# Substitutions in a minibinder against a Pseudomonas reverse transcriptase domain-containing protein

The target was a reverse transcriptase domain-containing protein from Pseudomonas.

Target sequence: MYDQSFNFISVSKVLRKNDFYLRPWLRNPLSKTAEVEAAVARSDDGYESYSFLASSILRGKNVYRVPAFSHELVLRKIDKNLRMAKSLYSPSRDTIVANLRALIAESAQFKIYRLDIKSFYESFTASNVLSAVYGIKGLSPQTKKHIKDIIEHHTLVGGLGIPRGMALSATLSEVVMSSFDSSIKTMAGVYFYSRYVDDIIVITGGGALKTVSG

Starting binder sequence: SPLLTFELTLFGLEIRFRVVAETDDRVELEITATRLPDAPERRSATVSVRAERGGEVVDRATRRVPADGSERAAVDTRPGEELRISILEIKPE

Predicted starting complex, target first:
């Protein structure tokens, strides 16, 4: 069973090899221990642990980041707990393109629909996100509370939806979109469905073509 | 068999897209917006439906769909063209 606790050992496991290249001071065992201990403390005590800085505008949208590496470690642990509990999978862009190419070669009678949603992360309401998260039976109460605190703080300081620019927000969008994915995949007349974030492709069969299970 | 129907909830607005006609040379959509009870304000959605070939727009219809309203949009298509449905913005009324 995957350990969702925010203890020293479990938080230590979210460190990445690249962290030591980007932050050479972490190569000192005392400095590393101090950062992990700070992350554990933030997860235990920190209503303020989820303060975010709007750091730039990207294509007209605010992009958010955390001020300290110990905050990043807590966010990584929350994200890992969420991904493990939901068992999320998203195929690579190359795989999606290859599948589409093969399908188009089979018939010219299909209709290809593309859906794009501007302001994807900003468009999710806090209530929708939290309802989806709280519905995940395998997710620990502590992880659910951290996500709630993050979303509510983001809204309190004037942020829209979920904070763009971090892995947790991408994972949250996958959780919210899972029921949408399922509803289209099971719809009669839909021959192919694929989604990569906000880039959605649906192929319908013109007329009464049978759906091929794949 | 039923034609494509899907819905998304964005900014407290539930937007349903229903393909009402789908032929070799035409697609028509019904776009319905429903304000959710907990939405703090009424919002309209601006939706674009485009037929594209090689990334170029060859036909387009754009509609403003008010809260608790419905609009129809249709585009002429040809084989090999893609239909792009874009939710461009959702703004207070």
């Amino acid at each position: 069973m995957y350990d969702q606790s925010f203890n020293f050992i479990s938080v230590s496991k979210v460190l990445r090899k690249n962290d030591f290249y980007l932050r050479p001071w972490l190569r000192n065992p005392l400095s590393k221990t101090a950062e992990v201990e700070a992350a554990v403390a933030r997860s235990d005590d920190g209503y303020e642990s989820y303060s975010f800085l709007a750091s730039s505008i990207l294509r007209g949208k605010n992009v958010y980041r955390v001020p300290a590496f110990s905050h990043e470690l807590v966010l990584r642990k929350i994200d890992k707990n969420l991904r493990m509990a939901k068992s999320l999978y998203s195929p690579s862009r190359d795989t999606i393109v290859a599948n589409l190419r093969a399908l188009i070669a089979e018939s010219a009678q299909f209709k290809i629909y593309r859906l794009d949603i501007k302001s994807f992360y900003e468009s999710f309401t806090a209530s929708n996100v939290l309802s989806a998260v709280y519905g995940i039976k395998g997710l620990s109460p502590q992880t659910k509370k951290h996500i709630k605190d993050i979303i509510e703080h983001h809204t309190l300081v004037g942020g829209l939806g979920i904070p763009r620019g971090m892995a947790l927000s991408a994972t949250l969008s996958e959780v919210v979109m899972s029921s949408f994915d399922s509803s289209i995949k099971t719809m009669a007349g839909v021959y192919f469905y694929s989604r990569y974030v906000d880039d959605i492709i649906v192929i319908t069969g013109g007329g009464a073509l049978k759906t091929v299970s794949g | 068999s039923p034609l494509l129907t899907f819905e998304l909830t964005l900014f407290g607005l539930e937007i349903r897209f229903r393909v009402v006609a789908e032929t070799d040379d035409r697609v028509e959509l019904e776009i319905t917006a429903t304000r959710l009870p907990d939405a703090p304000e009424r919002r309209s959605a601006t939706v674009s439906v485009r037929a594209e070939r090689g990334g170029e727009v060859v036909d387009r219809a754009t509609r403003r769909v008010p809260a608790d309203g419905s609009e129809r949009a249709a585009v002429d298509t040809r084989p090999g063209e893609e239909l792009r449905i874009s939710i461009l913005e959702i703004k207070p009324e």

All structures and binding effects described here were computed, not measured.

## Design 1: Pro2Met/Leu3Met

In the binder's N-terminal loop, Pro2 rested against target Ala188 and Leu3 grazed target Met187. Scored the Pro2Met/Leu3Met variant; predicted verdict: strongly detrimental. Met2 found no lasting contact, and Met3 remained peripheral. Proline's rigidity may have held this loop against the target.

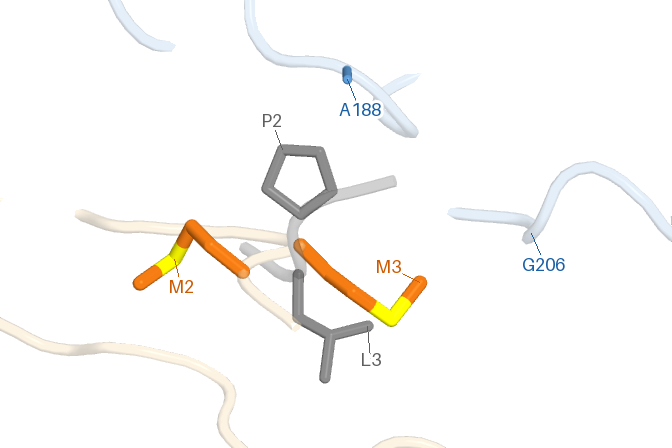
Pro2Met/Leu3Met near target Ala188 and Gly206, with old side chains gray, new ones orange and target residues blue. Throughout, dashed lines are the polar contacts of just the one model drawn; the text goes by what most predictions agree on, which may be fewer bonds.

## Design 2: Thr5Val/Phe11Asn

Binder Thr5 brushed target Met187, while loop residue Phe11 lay against target Glu122 and Ser123, sharing a backbone hydrogen bond with the latter. Thr5Val/Phe11Asn had essentially no net effect on predicted binding and was not kept. Asn11 lost the packing but retained the hydrogen bond, suggesting that the ring was dispensable.

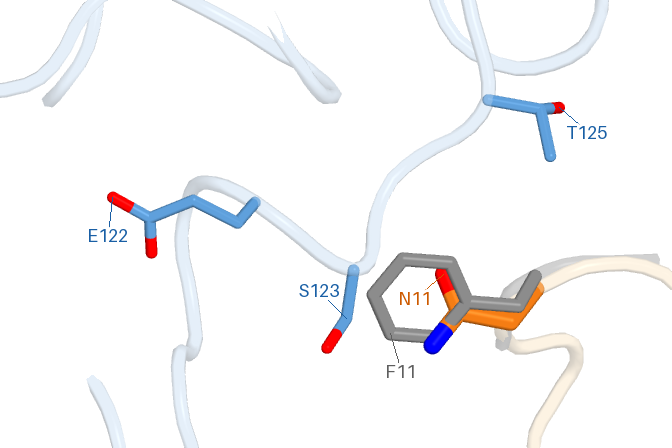
Phe11Asn beside target Glu122, Ser123 and Thr125.

## Design 3: Leu8Val/Arg84Gln

Leu8, on the binder's first strand, contacted target Ile117, Met177 and Phe180. Arg84, on its seventh, lay against target Arg114 and formed a salt bridge with Asp116. In the Leu8Val/Arg84Gln variant, the predicted hold was much weaker. The shorter Val8 reached only Phe180, and neutral Gln84 lost the salt bridge. Either loss could have been responsible.

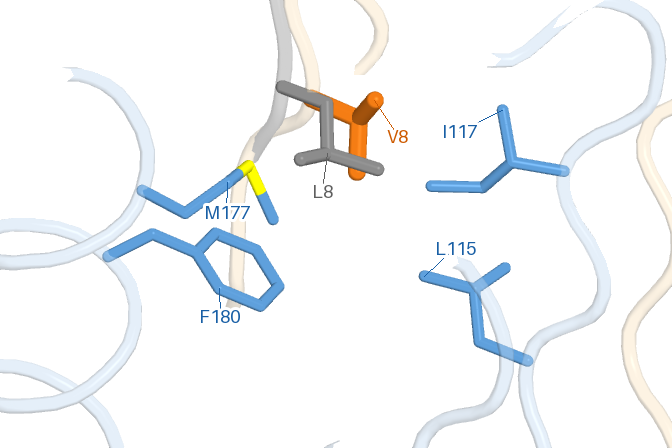
Leu8Val beside target Leu115, Ile117, Met177 and Phe180.

## Design 4: Phe11Tyr/Arg26Lys/Leu83Phe/Arg84Ala

Alongside substitutions at Phe11 and Arg84, this design replaced Arg26, which skimmed target Lys111, and Leu83, which touched target Tyr113 and paired its backbone with Ile112 and Arg114. The predicted verdict was strongly detrimental.

Tyr11 added a hydrogen bond to the backbone of target Glu122, and Phe83 kept the old contacts. However, Ala84 lost the salt bridge, and binder Glu22, Asp24, Lys26 and Val27 lost contacts at target Thr204 or Lys111. A new salt bridge from binder Glu52 to target Arg114 apparently could not compensate.

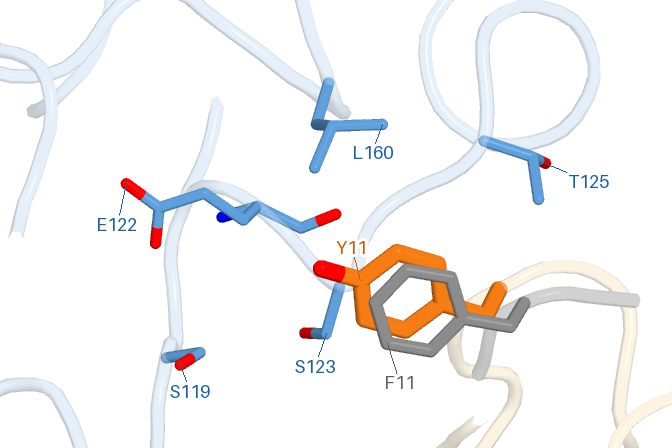
Phe11Tyr near target Glu122, Ser123 and Thr125.

## Design 5: Ser1Arg/Phe6Asn/Asp24Glu/Ile87Asp

Binder Phe6 sat against target Leu115, Phe180 and Ile184. Asp24 and Ile87 made backbone hydrogen bonds with target Lys111 and Asp116, respectively, and Ser1 had no stable partner. These four substitutions severely impaired predicted binding, and the binder could not be placed reliably. Plausibly, polar Asn6 suited the hydrophobic patch poorly, or Asp87 repelled target Asp116.

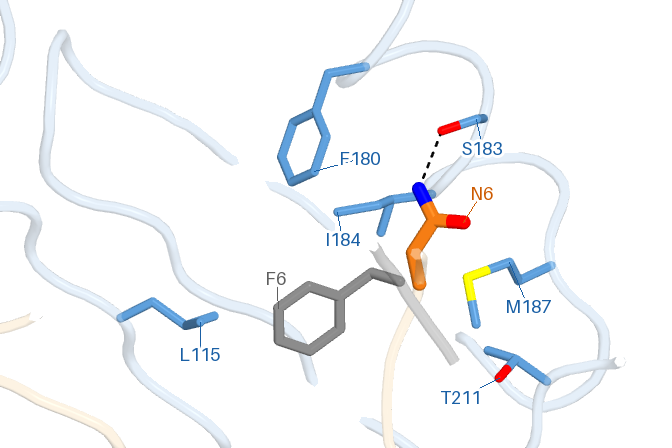
Phe6Asn near target Leu115, Phe180 and Ile184.

## Design 6: Glu7Val/Arg84Glu

Binder Glu7 made only glancing contact with target Phe180, whereas Arg84 bridged to target Asp116. In the Glu7Val/Arg84Glu variant, the modelled hold was far weaker, with no dependable binding position. Reversing the charge probably turned attraction to Asp116 into repulsion, although Val7 may also have contributed.

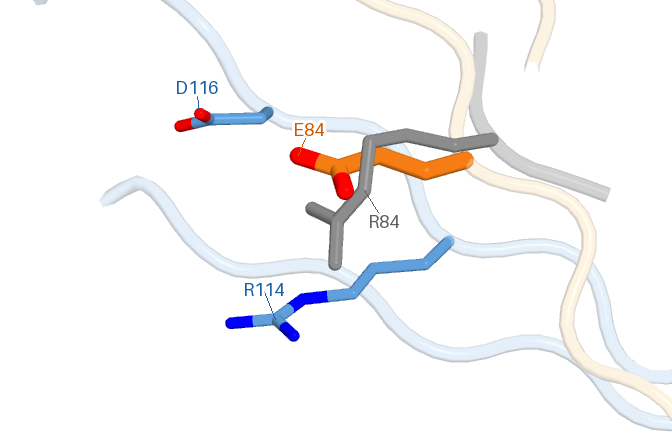
Arg84Glu near target Arg114 and Asp116.

## Design 7: Phe11Arg/Val27Phe

Binder Phe11 lay by target Glu122 and Ser123, and Val27, on the third strand, touched target Lys111 and Tyr113. Scored the Phe11Arg/Val27Phe variant; predicted verdict: inconsequential, so the starting design stayed.

Arg11 preserved the backbone bond to Ser123. Phe27 touched only Tyr113, and binder Val19, Glu22 and Asp24 each lost an interaction. New packing of binder Ile87 and Leu88 against target Ile117 and Lys118 may have offset this.

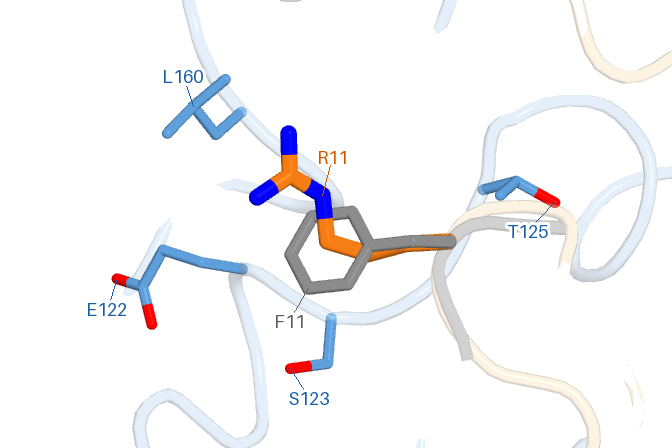
Phe11Arg near target Glu122, Ser123 and Thr125.

## Design 8: Leu4Met/Leu83His

Binder loop residue Leu4 nestled among target Tyr113, Val202 and Thr204, and Leu83 met the same tyrosine. Leu4Met/Leu83His greatly impaired predicted binding. Yet Met4 added target Val190 to its contacts, and His83 added a hydrogen bond to the backbone of target Ile112. The contacts did not explain the result, though burying polar histidine may have been costly.

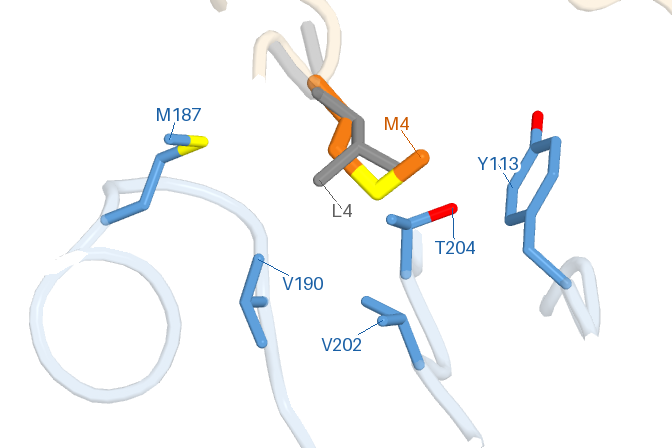
Leu4Met among target Tyr113, Val190, Val202 and Thr204.

## Design 9: Phe11Asn/Leu83Val

Binder Phe11 was backbone-bonded to target Ser123, and Leu83 to target Ile112 and Arg114. In the Phe11Asn/Leu83Val variant, the predicted hold was stronger, making this the best design so far.

Both positions kept those bonds, Val83 still touched target Tyr113, and binder Ile87 and Leu88 gained packing with target Leu115 and Lys118. Valine favors β-strands and may have steadied the pairing. The neutral result with Asn11 in design 2 pointed toward Val83, but neither substitution was tried alone.

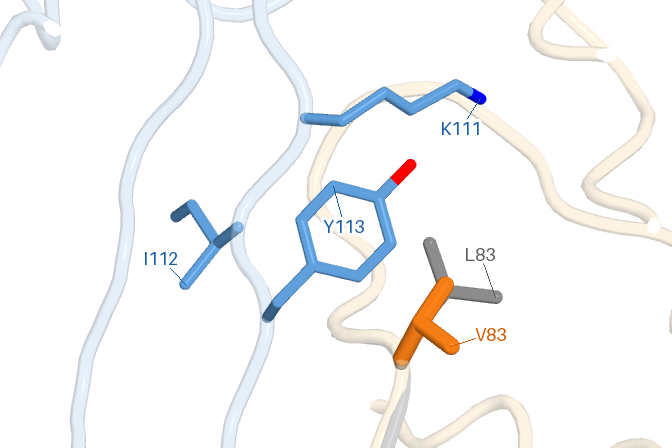
Leu83Val beside target Lys111, Ile112 and Tyr113.

## Design 10: Glu7Trp/Leu10Ile/Val27Tyr/Thr77Arg

In the best design so far, Glu7 grazed target Phe180, Leu10 met target Ile117 and Ser123, Val27 touched target Lys111 and Tyr113, and Thr77 hydrogen-bonded to Lys111. The predicted verdict on replacing all four was strongly detrimental. No trustworthy complex emerged, leaving the cause open. Arg77 may have repelled Lys111, or the new rings may have crowded the interface.

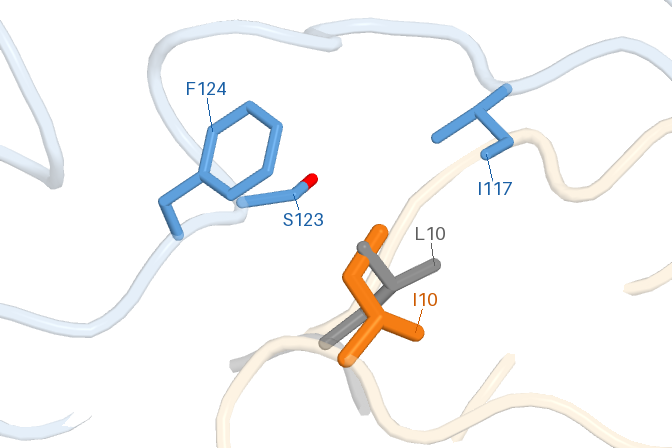
Leu10Ile near target Ile117, Ser123 and Phe124.

## Design 11: Arg35Lys/Thr77Ala/Ser86Thr/Leu88Glu

Binder Arg35 had no persistent target contact. Thr77 and Ser86 hydrogen-bonded to target Lys111 and Asp116, respectively, and Leu88 leaned on target Lys118. The four substitutions enhanced predicted binding and were carried forward with Asn11 and Val83.

Thr86 kept its hydrogen bond and added packing against Asp116 and Lys118, plausibly helped by its extra methyl group and strand preference. Ala77 bonded to Lys111 through a backbone hydrogen bond, and Lys35 stayed off the interface. Glu88 only grazed Lys118, though their charges were complementary. No substitution could be credited individually.

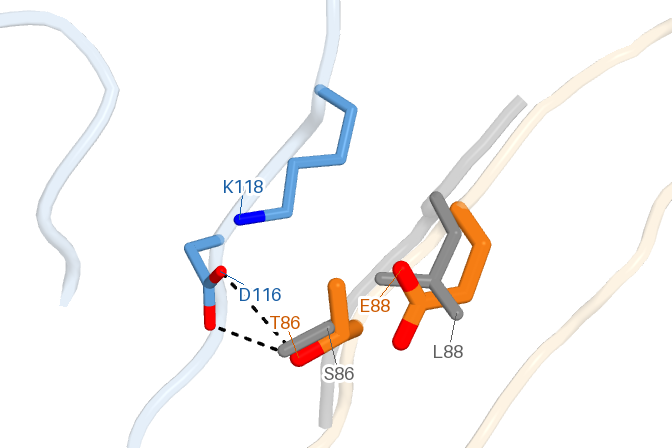
Ser86Thr/Leu88Glu beside target Asp116 and Lys118.

## Design 12: Ser1His/Leu4Met/Val27Leu/Val83Tyr

In the updated binder, Ser1 brushed target Lys210, and Leu4 contacted target Tyr113, Met187, Val202 and Thr204. Val27 and Val83 also met Tyr113. In this variant, the predicted hold was much weaker than in design 11.

Met4 lost Val202 and Thr204, Leu27 lost target Lys111, and binder Pro2, Val19 and Glu22 each gave up an interaction. Tyr83 kept the strand pairing, but the added bulk around Tyr113 may have displaced its neighbors.

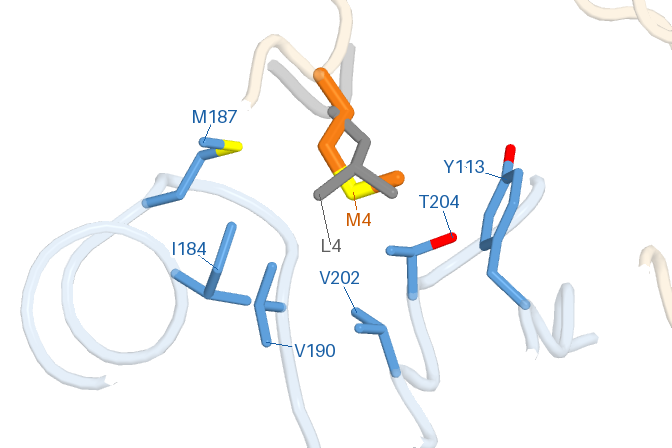
Leu4Met near target Tyr113, Met187, Val202 and Thr204.

## Design 13: Leu10Ala/Arg18His

Binder Leu10 rested against target Ser123, and Arg18 skimmed target Ser213. Scored the Leu10Ala/Arg18His variant; predicted verdict: detrimental. Ala10 still touched Ser123, while His18 had no steady partner. Binder Leu8 and Ile85 lost target Met177 and Leu115, respectively, suggesting that leucine's bulk had supported the surrounding packing.

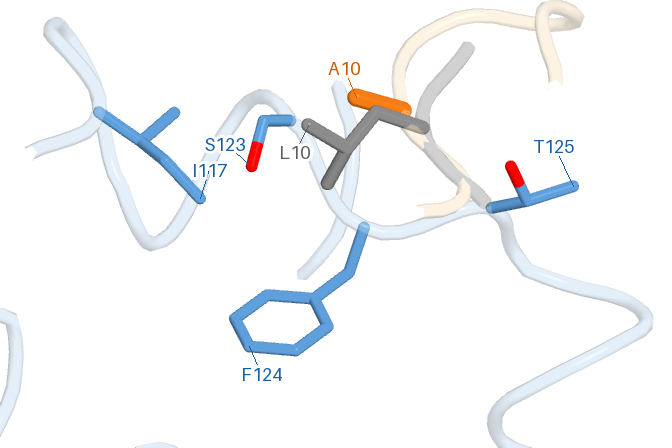
Leu10Ala near target Ile117, Ser123 and Phe124.

## Design 14: Thr9Glu/Val20Ile/Glu22Ser/Glu88Ile

Glu22, on the binder's second strand, lay against target Lys111 and Tyr113 and hydrogen-bonded to Tyr113 and Thr204. Thr9, Val20 and Glu88 made only marginal contacts. These substitutions impaired predicted binding. Ser22 made neither hydrogen bond, probably because it was too short. This was the clearest structural loss, although it was not isolated.

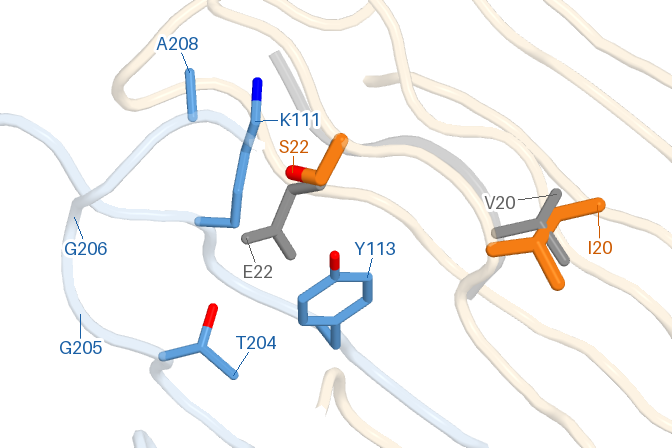
Glu22Ser/Val20Ile near target Lys111, Tyr113 and Thr204.

## Design 15: Phe6Leu/Val27Tyr/Ala77Ser/Val83Leu

Binder Phe6 covered target Leu115, Phe180 and Ile184, Val27 and Val83 touched target Tyr113, and Ala77 bonded to target Lys111. In this variant, the predicted hold was weaker.

Leu6 reached only Ile184, and Ser77 lost Lys111. Tyr27 and Leu83 retained their contacts, but binder Leu8, Glu22 and Asp24 each lost one. Leucine probably filled the hydrophobic patch less completely than phenylalanine.

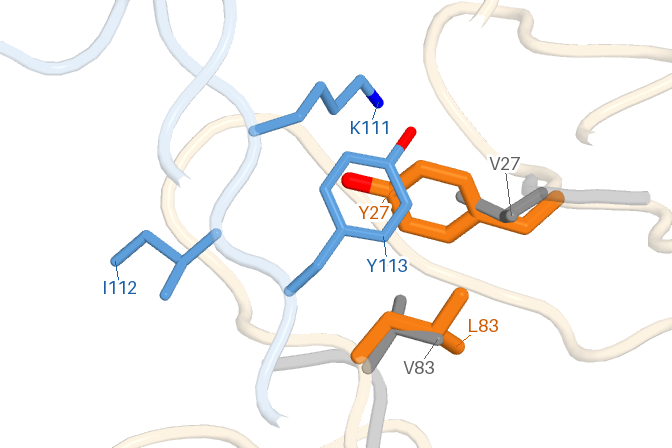
Val83Leu/Val27Tyr near target Lys111, Ile112 and Tyr113.

## What the target wants from a binder

Design 11 was the best overall, with a confidently modelled interface and better predicted binding than the start. It carried Phe11Asn/Arg35Lys/Thr77Ala/Leu83Val/Ser86Thr/Leu88Glu.

Final binder sequence: SPLLTFELTLNGLEIRFRVVAETDDRVELEITATKLPDAPERRSATVSVRAERGGEVVDRATRRVPADGSERAAVDARPGEEVRITIEEIKPE

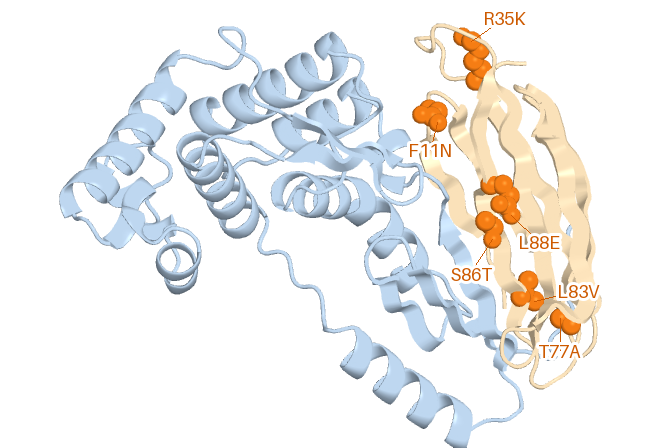
The final complex, with the target pale blue, the binder pale orange and side chains that differ from the start as orange spheres.

The predictions favored a binder strand, residues 83 to 87, paired along target Ile112 to Lys118, with β-branched Val83 and Thr86 and with Arg84 bridging to target Asp116. Beside it, they favored aromatic Phe6 and full-length Leu8 over target Leu115, Ile117, Met177, Phe180 and Ile184, supported by Leu10. At the other end, they favored Pro2 against target Ala188, Leu4 against target Tyr113 and Val202, and Glu22 reaching target Tyr113 and Thr204. Position 11 tolerated polar side chains while keeping its backbone bond to target Ser123.

The predictions disfavored designs with smaller side chains at binder positions 6, 8, 10 or 22, methionine at 4, a ring at 83, or no positive charge at 84. Because substitutions always came in groups, these individual preferences remained inferences.